Shaping a minibinder against a histidine kinase domain

The starting design is a 75-residue minibinder that lays its strands and first helix against a helical surface of the target, a signal transduction histidine kinase dimerisation/phosphoacceptor domain-containing protein from a Limisphaerales bacterium. Nothing here has been measured: the structures and all effects on binding come from computation.

Target sequence: MSKGVMIFPKAMCDVKGKFNGNRPMILTGEQLKLLALKISKFRHDVANDLTVLHTVAEITGRLHPETASRMNVILRNSEKINQTVRLFTFELEQLLGVRGELSEDMGRVKE

Starting binder sequence: MIEISVYGDGLVRILIDDIIIEARGTPEQARAIVEQIRRFIESAGVPDARVVVRRDEKPPPLPPSARRRFRFDPQ

Predicted structure:
């Protein structure tokens, strides 16, 4: 029970359309890298769209002060969506071990 | 005053008076952000707006009065 091979059993989900939530999921190192890239792309794509949305709303409220309160709703919600996505992707990366031991204070990687 | 700067390292900095919005990505992602904002600026007739490509330049220090409203880090 002390060998690393026990961590990732070869068992797979039943392919006959029956979900087995009690079976561990096995990801190869290559699959894990691909998933980490997809999570990163998702986070950046959302943030990029929010950057455009936030910028347009900021400018619109300045051009048309009568719309400022409506633009502020958009500004606040773009910030909320950004935080939601950041939290979700952080928790997912932590679960998958791709951000790894940030919570263990192992020298947080910022760069 | 509205200035959109694109740096060679993939940083997009959008300065709206004293408000700063930043995003970082690949050159393609940066171009997509800038193009969408450029289209809006042109269609809305926004005065005092410019887009600047600052290839091979480091972002200058922000003014002390600058307020960051929104930032997306690449990490």
């Amino acid at each position: 029970m002390s060998k690393g091979v026990m961590i990732f059993p070869k068992a797979m989900c039943d392919v006959k359309g029956k979900f087995n939530g009690n079976r561990p999921m096995i990801l190869t190192g290559e699959q894990l890298k691909l998933l980490a890239l997809k999570i990163s792309k998702f986070r950046h794509d959302v943030a990029n769209d929010l950057t455009v949305l936030h910028t347009v709303a900021e400018i619109t409220g300045r051009l048309h002060p009568e719309t400022a309160s409506r633009m502020n709703v958009i500004l606040r919600n773009s910030e909320k969506i950004n935080q939601t996505v950041r939290l979700f992707t952080f928790e997912l990366e932590q679960l998958l071990g791709v951000r790894g031991e940030l919570s263990e204070d192992m020298g947080r990687v910022k760069e | 005053m509205i200035e959109i700067s694109v740096y060679g390292d993939g940083l997009v900095r959008i300065l709206i008076d004293d408000i700063i919005i930043e995003a970082r990505g690949t050159p393609e992602q940066a171009r997509a952000i800038v193009e969408q904002i450029r289209r809006f600026i042109e269609s809305a007739g926004v005065p005092d707006a410019r887009v600047v490509v600052r290839r091979d330049e480091k972002p200058p220090p922000l003014p002390p009065s600058a307020r960051r409203r929104f930032r997306f880090d690449p990490q």

The interface is mostly hydrophobic. From the binder's strands, I2, I14, I16, I21 and A23 cover the target's T51, H54, T55, E58, I59 and R62. The binder's helix adds I33, Q36, I37 and F40 along target N48, V52, T55, V56 and I59, and its loop residue V46 also meets I59. Near the binder's C-terminus, F70 rests on target H54 and E79, and F72 on target A47. Binder D17 and R69 form salt bridges with target R62 and E58, respectively.

Each variant is built on the incumbent, the best design so far, and compared with it. Mutations always refer to the binder.

1. Relative to the starting design, I21→Y + F70→S weakens the predicted association with the target. Binder I21 lay against target H54 and T55. The tyrosine keeps H54 but trades T55 for packing and a hydrogen bond with target E58. Serine at 70 gives up the ring's contacts with target H54 and E79, and the pose shifts. The new hydrogen bond apparently cannot repay the lost packing, though the two mutations cannot be judged separately. Both are dropped.

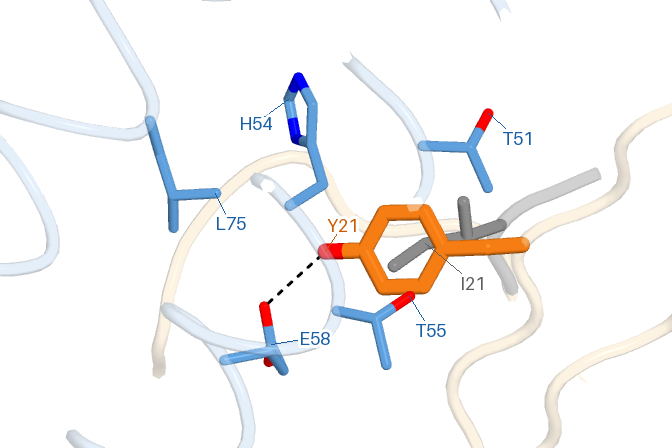
I21→Y near target H54, T55 and E58, with the old side chain in gray, the new one in orange and target residues in blue. Each close-up shows one of several predicted models, with close polar atoms joined by dashes; the text goes by what most predictions agree on, which may be fewer bonds.

2. I16→F + F72→N is a large predicted setback. Binder I16 sat among target E58, I59 and R62, and F72 covered target A47. The variant has no reliable placement on the target, so there are no new contacts to read. A rigid ring may fit poorly at 16, or a small amide may leave A47 uncovered. The starting design stays.

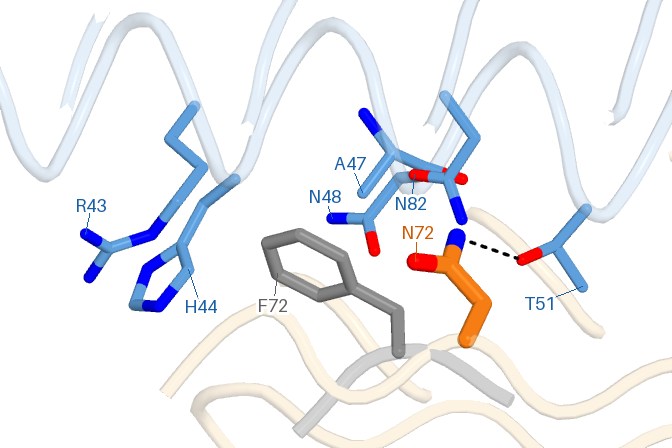
F72→N with target R43, H44, A47, N48, T51 and N82.

3. When I37→Y + P74→L is modeled, the complex is strongly destabilized. Again the binder finds no convincing position. Its I37 was seated on target V52 and T55, whereas P74 only grazed target R43 and H44. Crowding by a tyrosine in the middle of the interface is my first suspicion, but the leucine is not ruled out. Neither is kept.

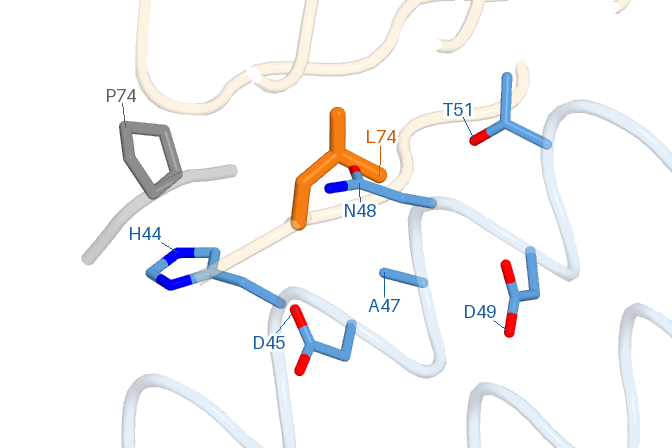
P74→L, with the variant laid onto the earlier design's pose, near target H44, D45, A47 and N48.

4. Introducing I33→T + Q36→R + A44→E + P74→A increases the binder's predicted affinity. Position 33 moves from target N48 and V52 to T51. Arginine at 36 keeps the glutamine's packing on target V52 and adds a salt bridge to target D49, a good use of a long aliphatic stem with a charged tip. Binder E44 only brushes target L63 and H64, while A74 now settles against target H44. Elsewhere, binder I19 gains packing on target E58, and R71 a backbone hydrogen bond to target N82. The salt bridge is an attractive explanation, but the credit belongs to the set, and all four enter the new incumbent.

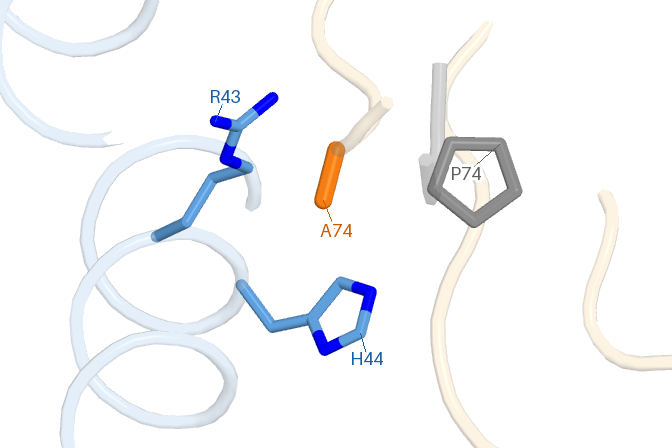
P74→A, with the old binder laid onto the new pose, beside target R43 and H44.

5. Against that incumbent, F40→L + R68→S greatly weakens the modeled association. Binder F40 spanned target V56 and I59, and leucine reaches only V56. Binder R68, which in the incumbent pairs with target E58, becomes a serine with no lasting contact. Hydrophobic coverage and a charge pair go together, so either could account for the drop. The variant is discarded.

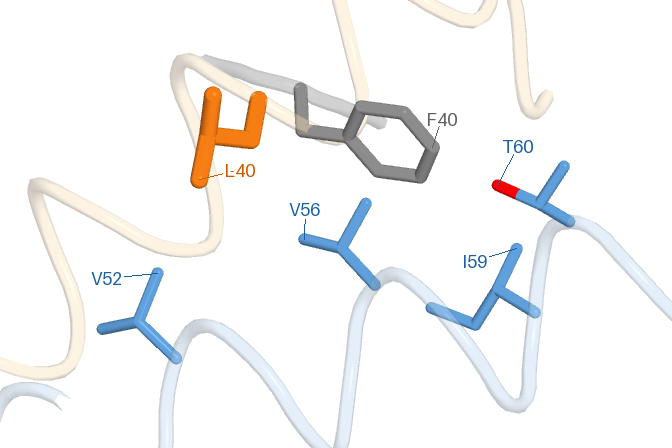
F40→L facing target V52, V56, I59 and T60.

6. The prediction for I21→L + F40→T is a major setback. Leucine at 21 preserves the contacts with target H54 and T55, but threonine at 40 holds V56 and loses I59. Binder T33 slides from target T51 to V52, and R71 loses its hydrogen bond to target N82. New hydrogen bonds from the binder's R24 backbone to target N48 and from E44 to target H64 do not rescue it. Another poor result with a shortened residue 40 suggests that the ring's reach matters. The incumbent stands.

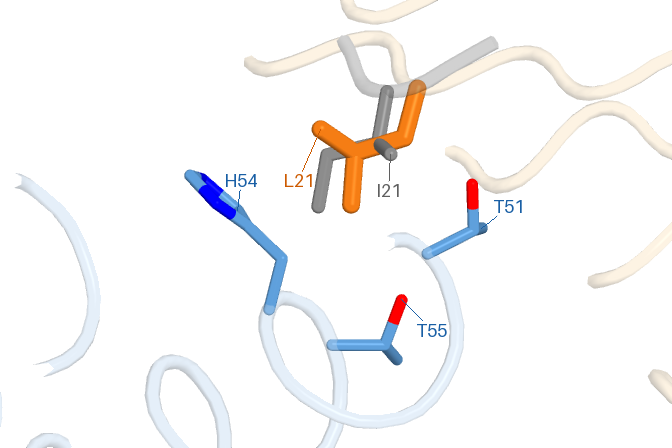
I21→L against target T51, H54 and T55.

7. With I14→Y + Q75→E, the modeled complex is destabilized. Tyrosine at 14 retains target T55 and extends to T51, and binder I41 picks up target I59. At the binder's terminus, the backbone hydrogen bond from Q75 to target R43 disappears, leaving E75 just skimming target S40. That loss, or the strain of fitting a larger residue at 14, may outweigh the extra packing. Neither mutation goes forward.

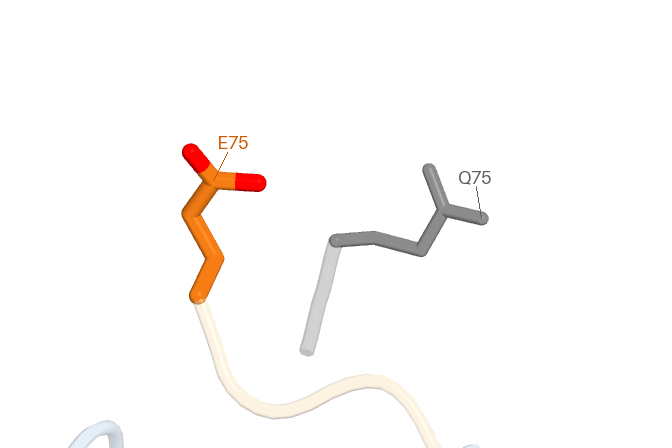
Q75→E, with the old binder laid onto the new pose and no target residue close enough to be drawn.

8. Introducing L62→V + P64→A raises the predicted affinity. Both positions lie in a binder loop, and neither makes a persistent contact with the target before or after, so the contacts do not explain the gain. Removing a proline could change how the loop presents the following strand, but that is conjecture. This variant becomes the incumbent.

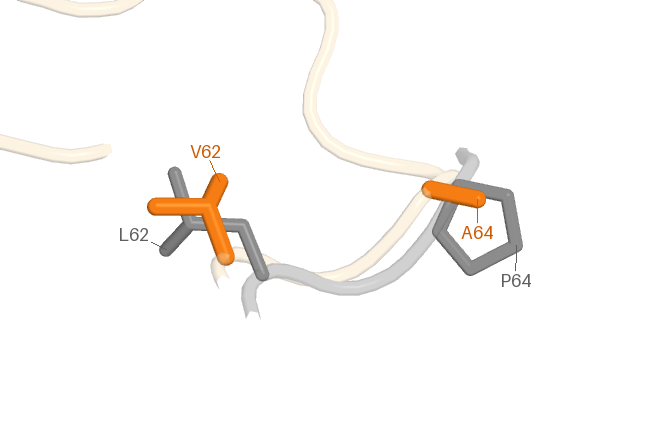
L62→V + P64→A, with no target residue close enough to be drawn.

9. Compared with the incumbent, D17→G + R67→F sharply weakens the predicted association. Binder D17 both packed against target R62 and formed a salt bridge with it, whereas glycine hardly reaches it. Phenylalanine at 67 loses the arginine's faint contact with target E111. Binder Q29 switches its hydrogen bond from target D45 to H44, A74 packs against H44, and V46 comes off target I59. Leaving R62 without this partner is a plausible cause, and glycine may also loosen the loop. The pair is rejected.

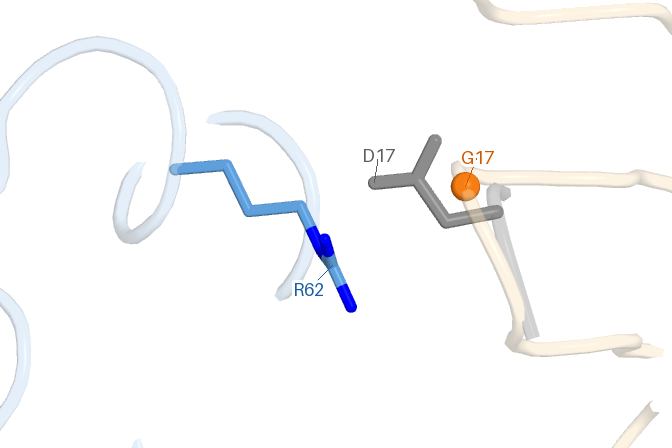
D17→G next to target R62.

10. I19→V + R69→H comes out as a neutral change in the prediction. Valine packs on target E58 as isoleucine did, so the extra carbon seems dispensable. Binder R69 was by now only grazing the target's C-terminal R108, V109 and E111, and histidine likewise skims R108 and V109. A new hydrogen bond from binder Q75 to target R99 brings no evident benefit, and the incumbent is retained.

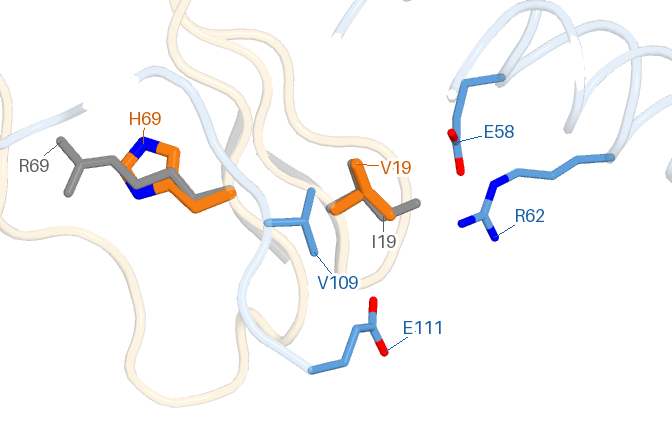
R69→H + I19→V with target E58, R62, V109 and E111.

11. Modeling R36→L + V46→Y + R69→F + D73→R gives a severely destabilized complex. No dependable pose emerges. Leucine cannot make binder R36's salt bridge to target D49, tyrosine adds bulk where V46 met target I59, and arginine reverses the charge of D73, which hydrogen-bonded to target H44. Position 69 had little contact to lose. With several plausible culprits, none can be singled out, and all four are dropped.

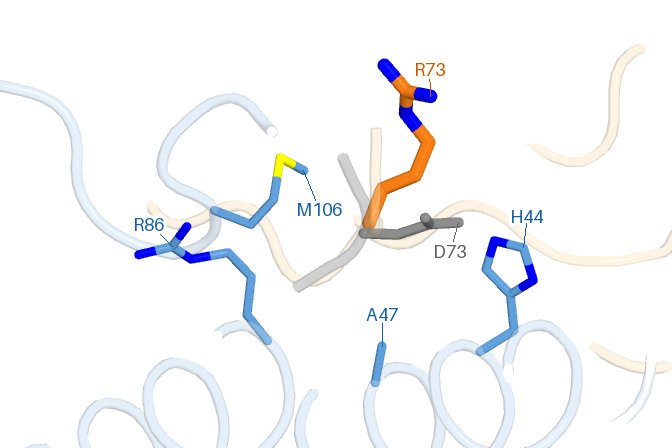
D73→R with target H44, A47, R86 and M106.

12. Introducing R36→A + R67→K + R69→V + D73→G greatly decreases the predicted affinity. This variant also cannot be placed with confidence. Alanine removes the charge that paired with target D49 and most of the stem that lay on V52, while glycine removes the carboxylate that met target H44. Binder positions 67 and 69 were marginal contacts. This variant and the last both lose R36 and D73, which suggests that at least one of them matters. The incumbent is unchanged.

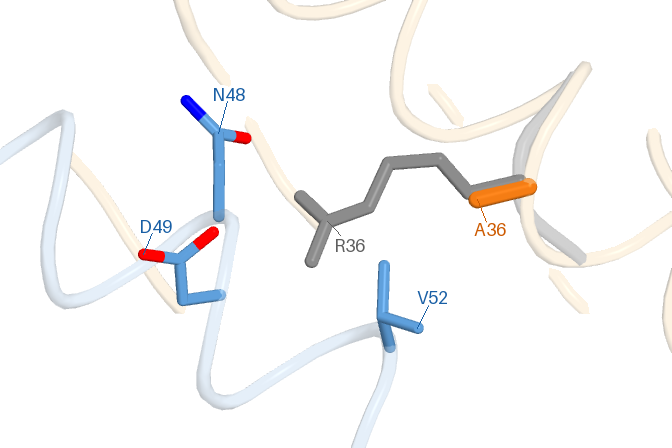
R36→A, with the variant laid onto the earlier design's pose, near target N48, D49 and V52.

13. Relative to the incumbent, I19→V + A23→N strengthens the predicted association. Binder V19 again stays on target E58. Asparagine at 23 keeps the alanine's contact with target T51, extends to A47 and hydrogen-bonds to N48, so a small amide suits this partly polar patch. The gain comes despite the loss of binder Q29's hydrogen bond to target D45 and R71's salt bridge to target D105. Since V19 was part of a neutral pair in variant 10, N23 is the likelier contributor. Both pass into the new incumbent.

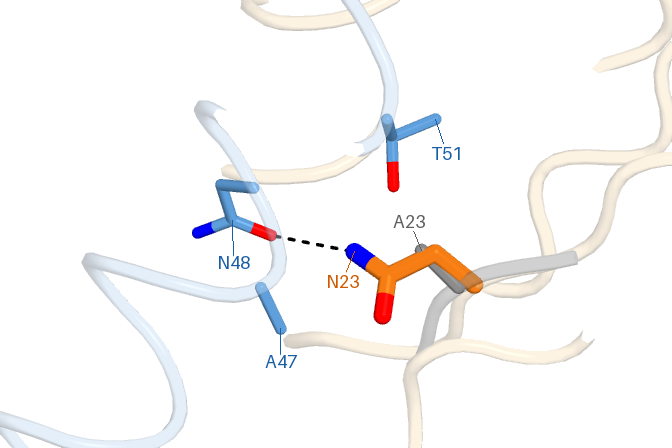
A23→N beside target A47, N48 and T51.

14. In the model, D17→Q + Q75→W is a neutral change. Glutamine at 17 still packs on target R62 and replaces the salt bridge with a hydrogen bond. Tryptophan at 75 turns a glancing contact with target R43 and H44 into packing on R43. Set beside the glycine in variant 9, this suggests that position 17 needs a side chain able to engage R62, though perhaps not a charge. The tryptophan could, however, be masking a cost. Neither is adopted.

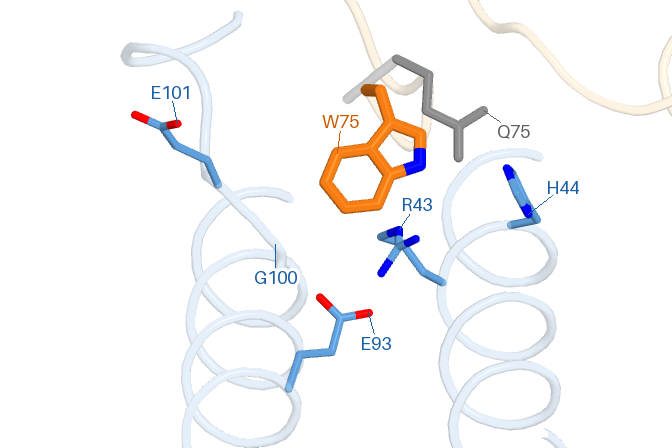
Q75→W with target R43, H44, E93, G100 and E101.

15. When G25→S + R69→Y is modeled, the complex is essentially unaffected. Serine in the binder's loop just reaches target N48, where glycine had no regular contact, and tyrosine gives up the arginine's slight contact with target R108. Both positions appear peripheral, and the incumbent remains.

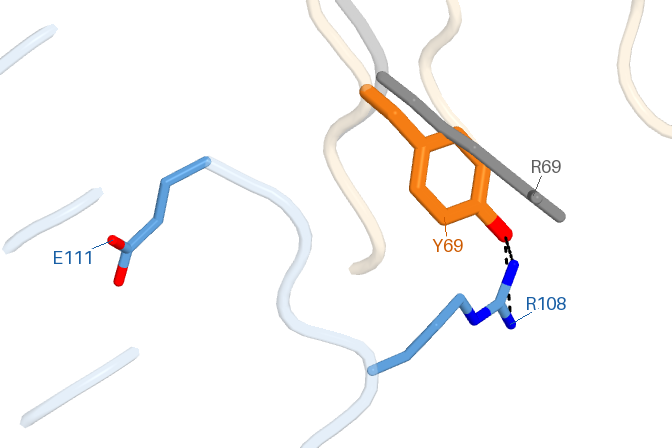
R69→Y near target R108 and E111.

16. Introducing F40→A + R69→Y + F70→N + A74→W lowers the predicted affinity. Alanine at 40 loses target I59 and scarcely meets V56, and asparagine at 70 keeps only a trace of the packing on target H54 and E79. Binder Y69 is out of contact, and W74 merely brushes target R86. Binder I41 moves onto target I59 as V46 leaves it, and E44 hydrogen-bonds to target H64. The two lost rings are the likeliest cause, although the contacts do not explain why the penalty is milder than in variants 5 and 6. These mutations are not kept.

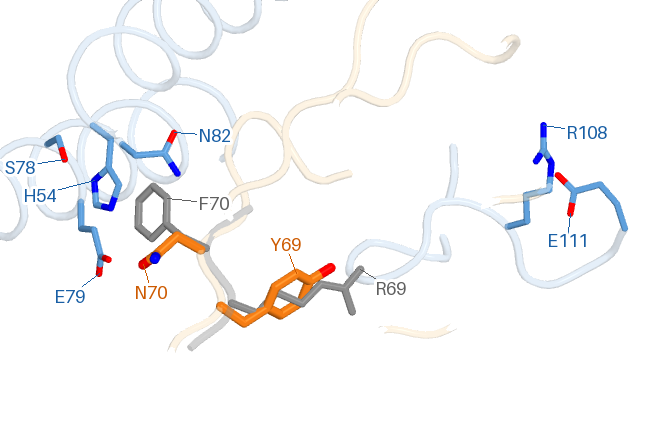
F70→N + R69→Y with target H54, S78, E79, N82, R108 and E111.

The best design is variant 13, carrying I19→V + A23→N + I33→T + Q36→R + A44→E + L62→V + P64→A + P74→A. It is predicted to bind far better than the starting design, with a confidently modeled interface.

Final binder sequence: MIEISVYGDGLVRILIDDVIIENRGTPEQARATVERIRRFIESEGVPDARVVVRRDEKPPPVPASARRRFRFDAQ

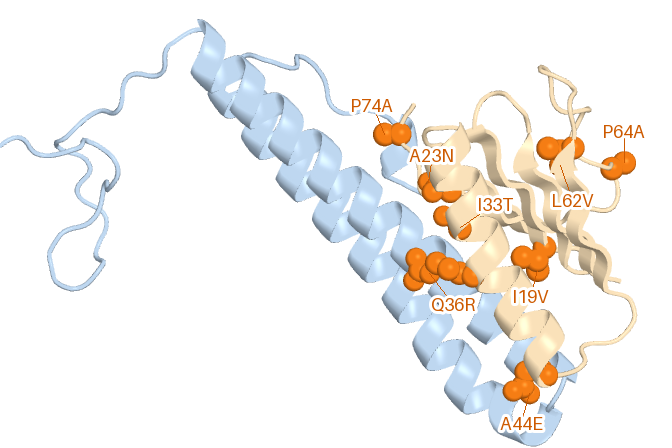
The whole final complex, with the target in pale blue, the binder in pale orange and the side chains that differ from the start as orange spheres.

For this target, the predictions favor a hydrophobic center fitted closely to the helix running through T51, V52, T55, V56 and I59. The binder supplies it with isoleucines at 2, 14, 16, 21 and 37, V46, and a phenylalanine at 40 that spans target V56 and I59. Two more rings extend the surface: F70 on target H54 and E79, and F72 on target A47, L50, T51, H54 and N82.

Around that center, the predictions favor matched polar partners: binder R36 for target D49, N23 for target N48, R68 for target E58 and E79, and an aspartate or glutamine at 17 for target R62, assisted by D18. Binder D73, whose backbone hydrogen-bonds to target R86 in the final model, is also worth keeping. Position 19 accepts valine or isoleucine, and 69 tolerates histidine or tyrosine.

The changes to avoid are replacing the three phenylalanines with smaller residues, putting aromatics in place of the isoleucines at 14, 16, 21 or 37, and stripping the polar partners. Every variant changed several positions at once, so these preferences are inferred from combinations.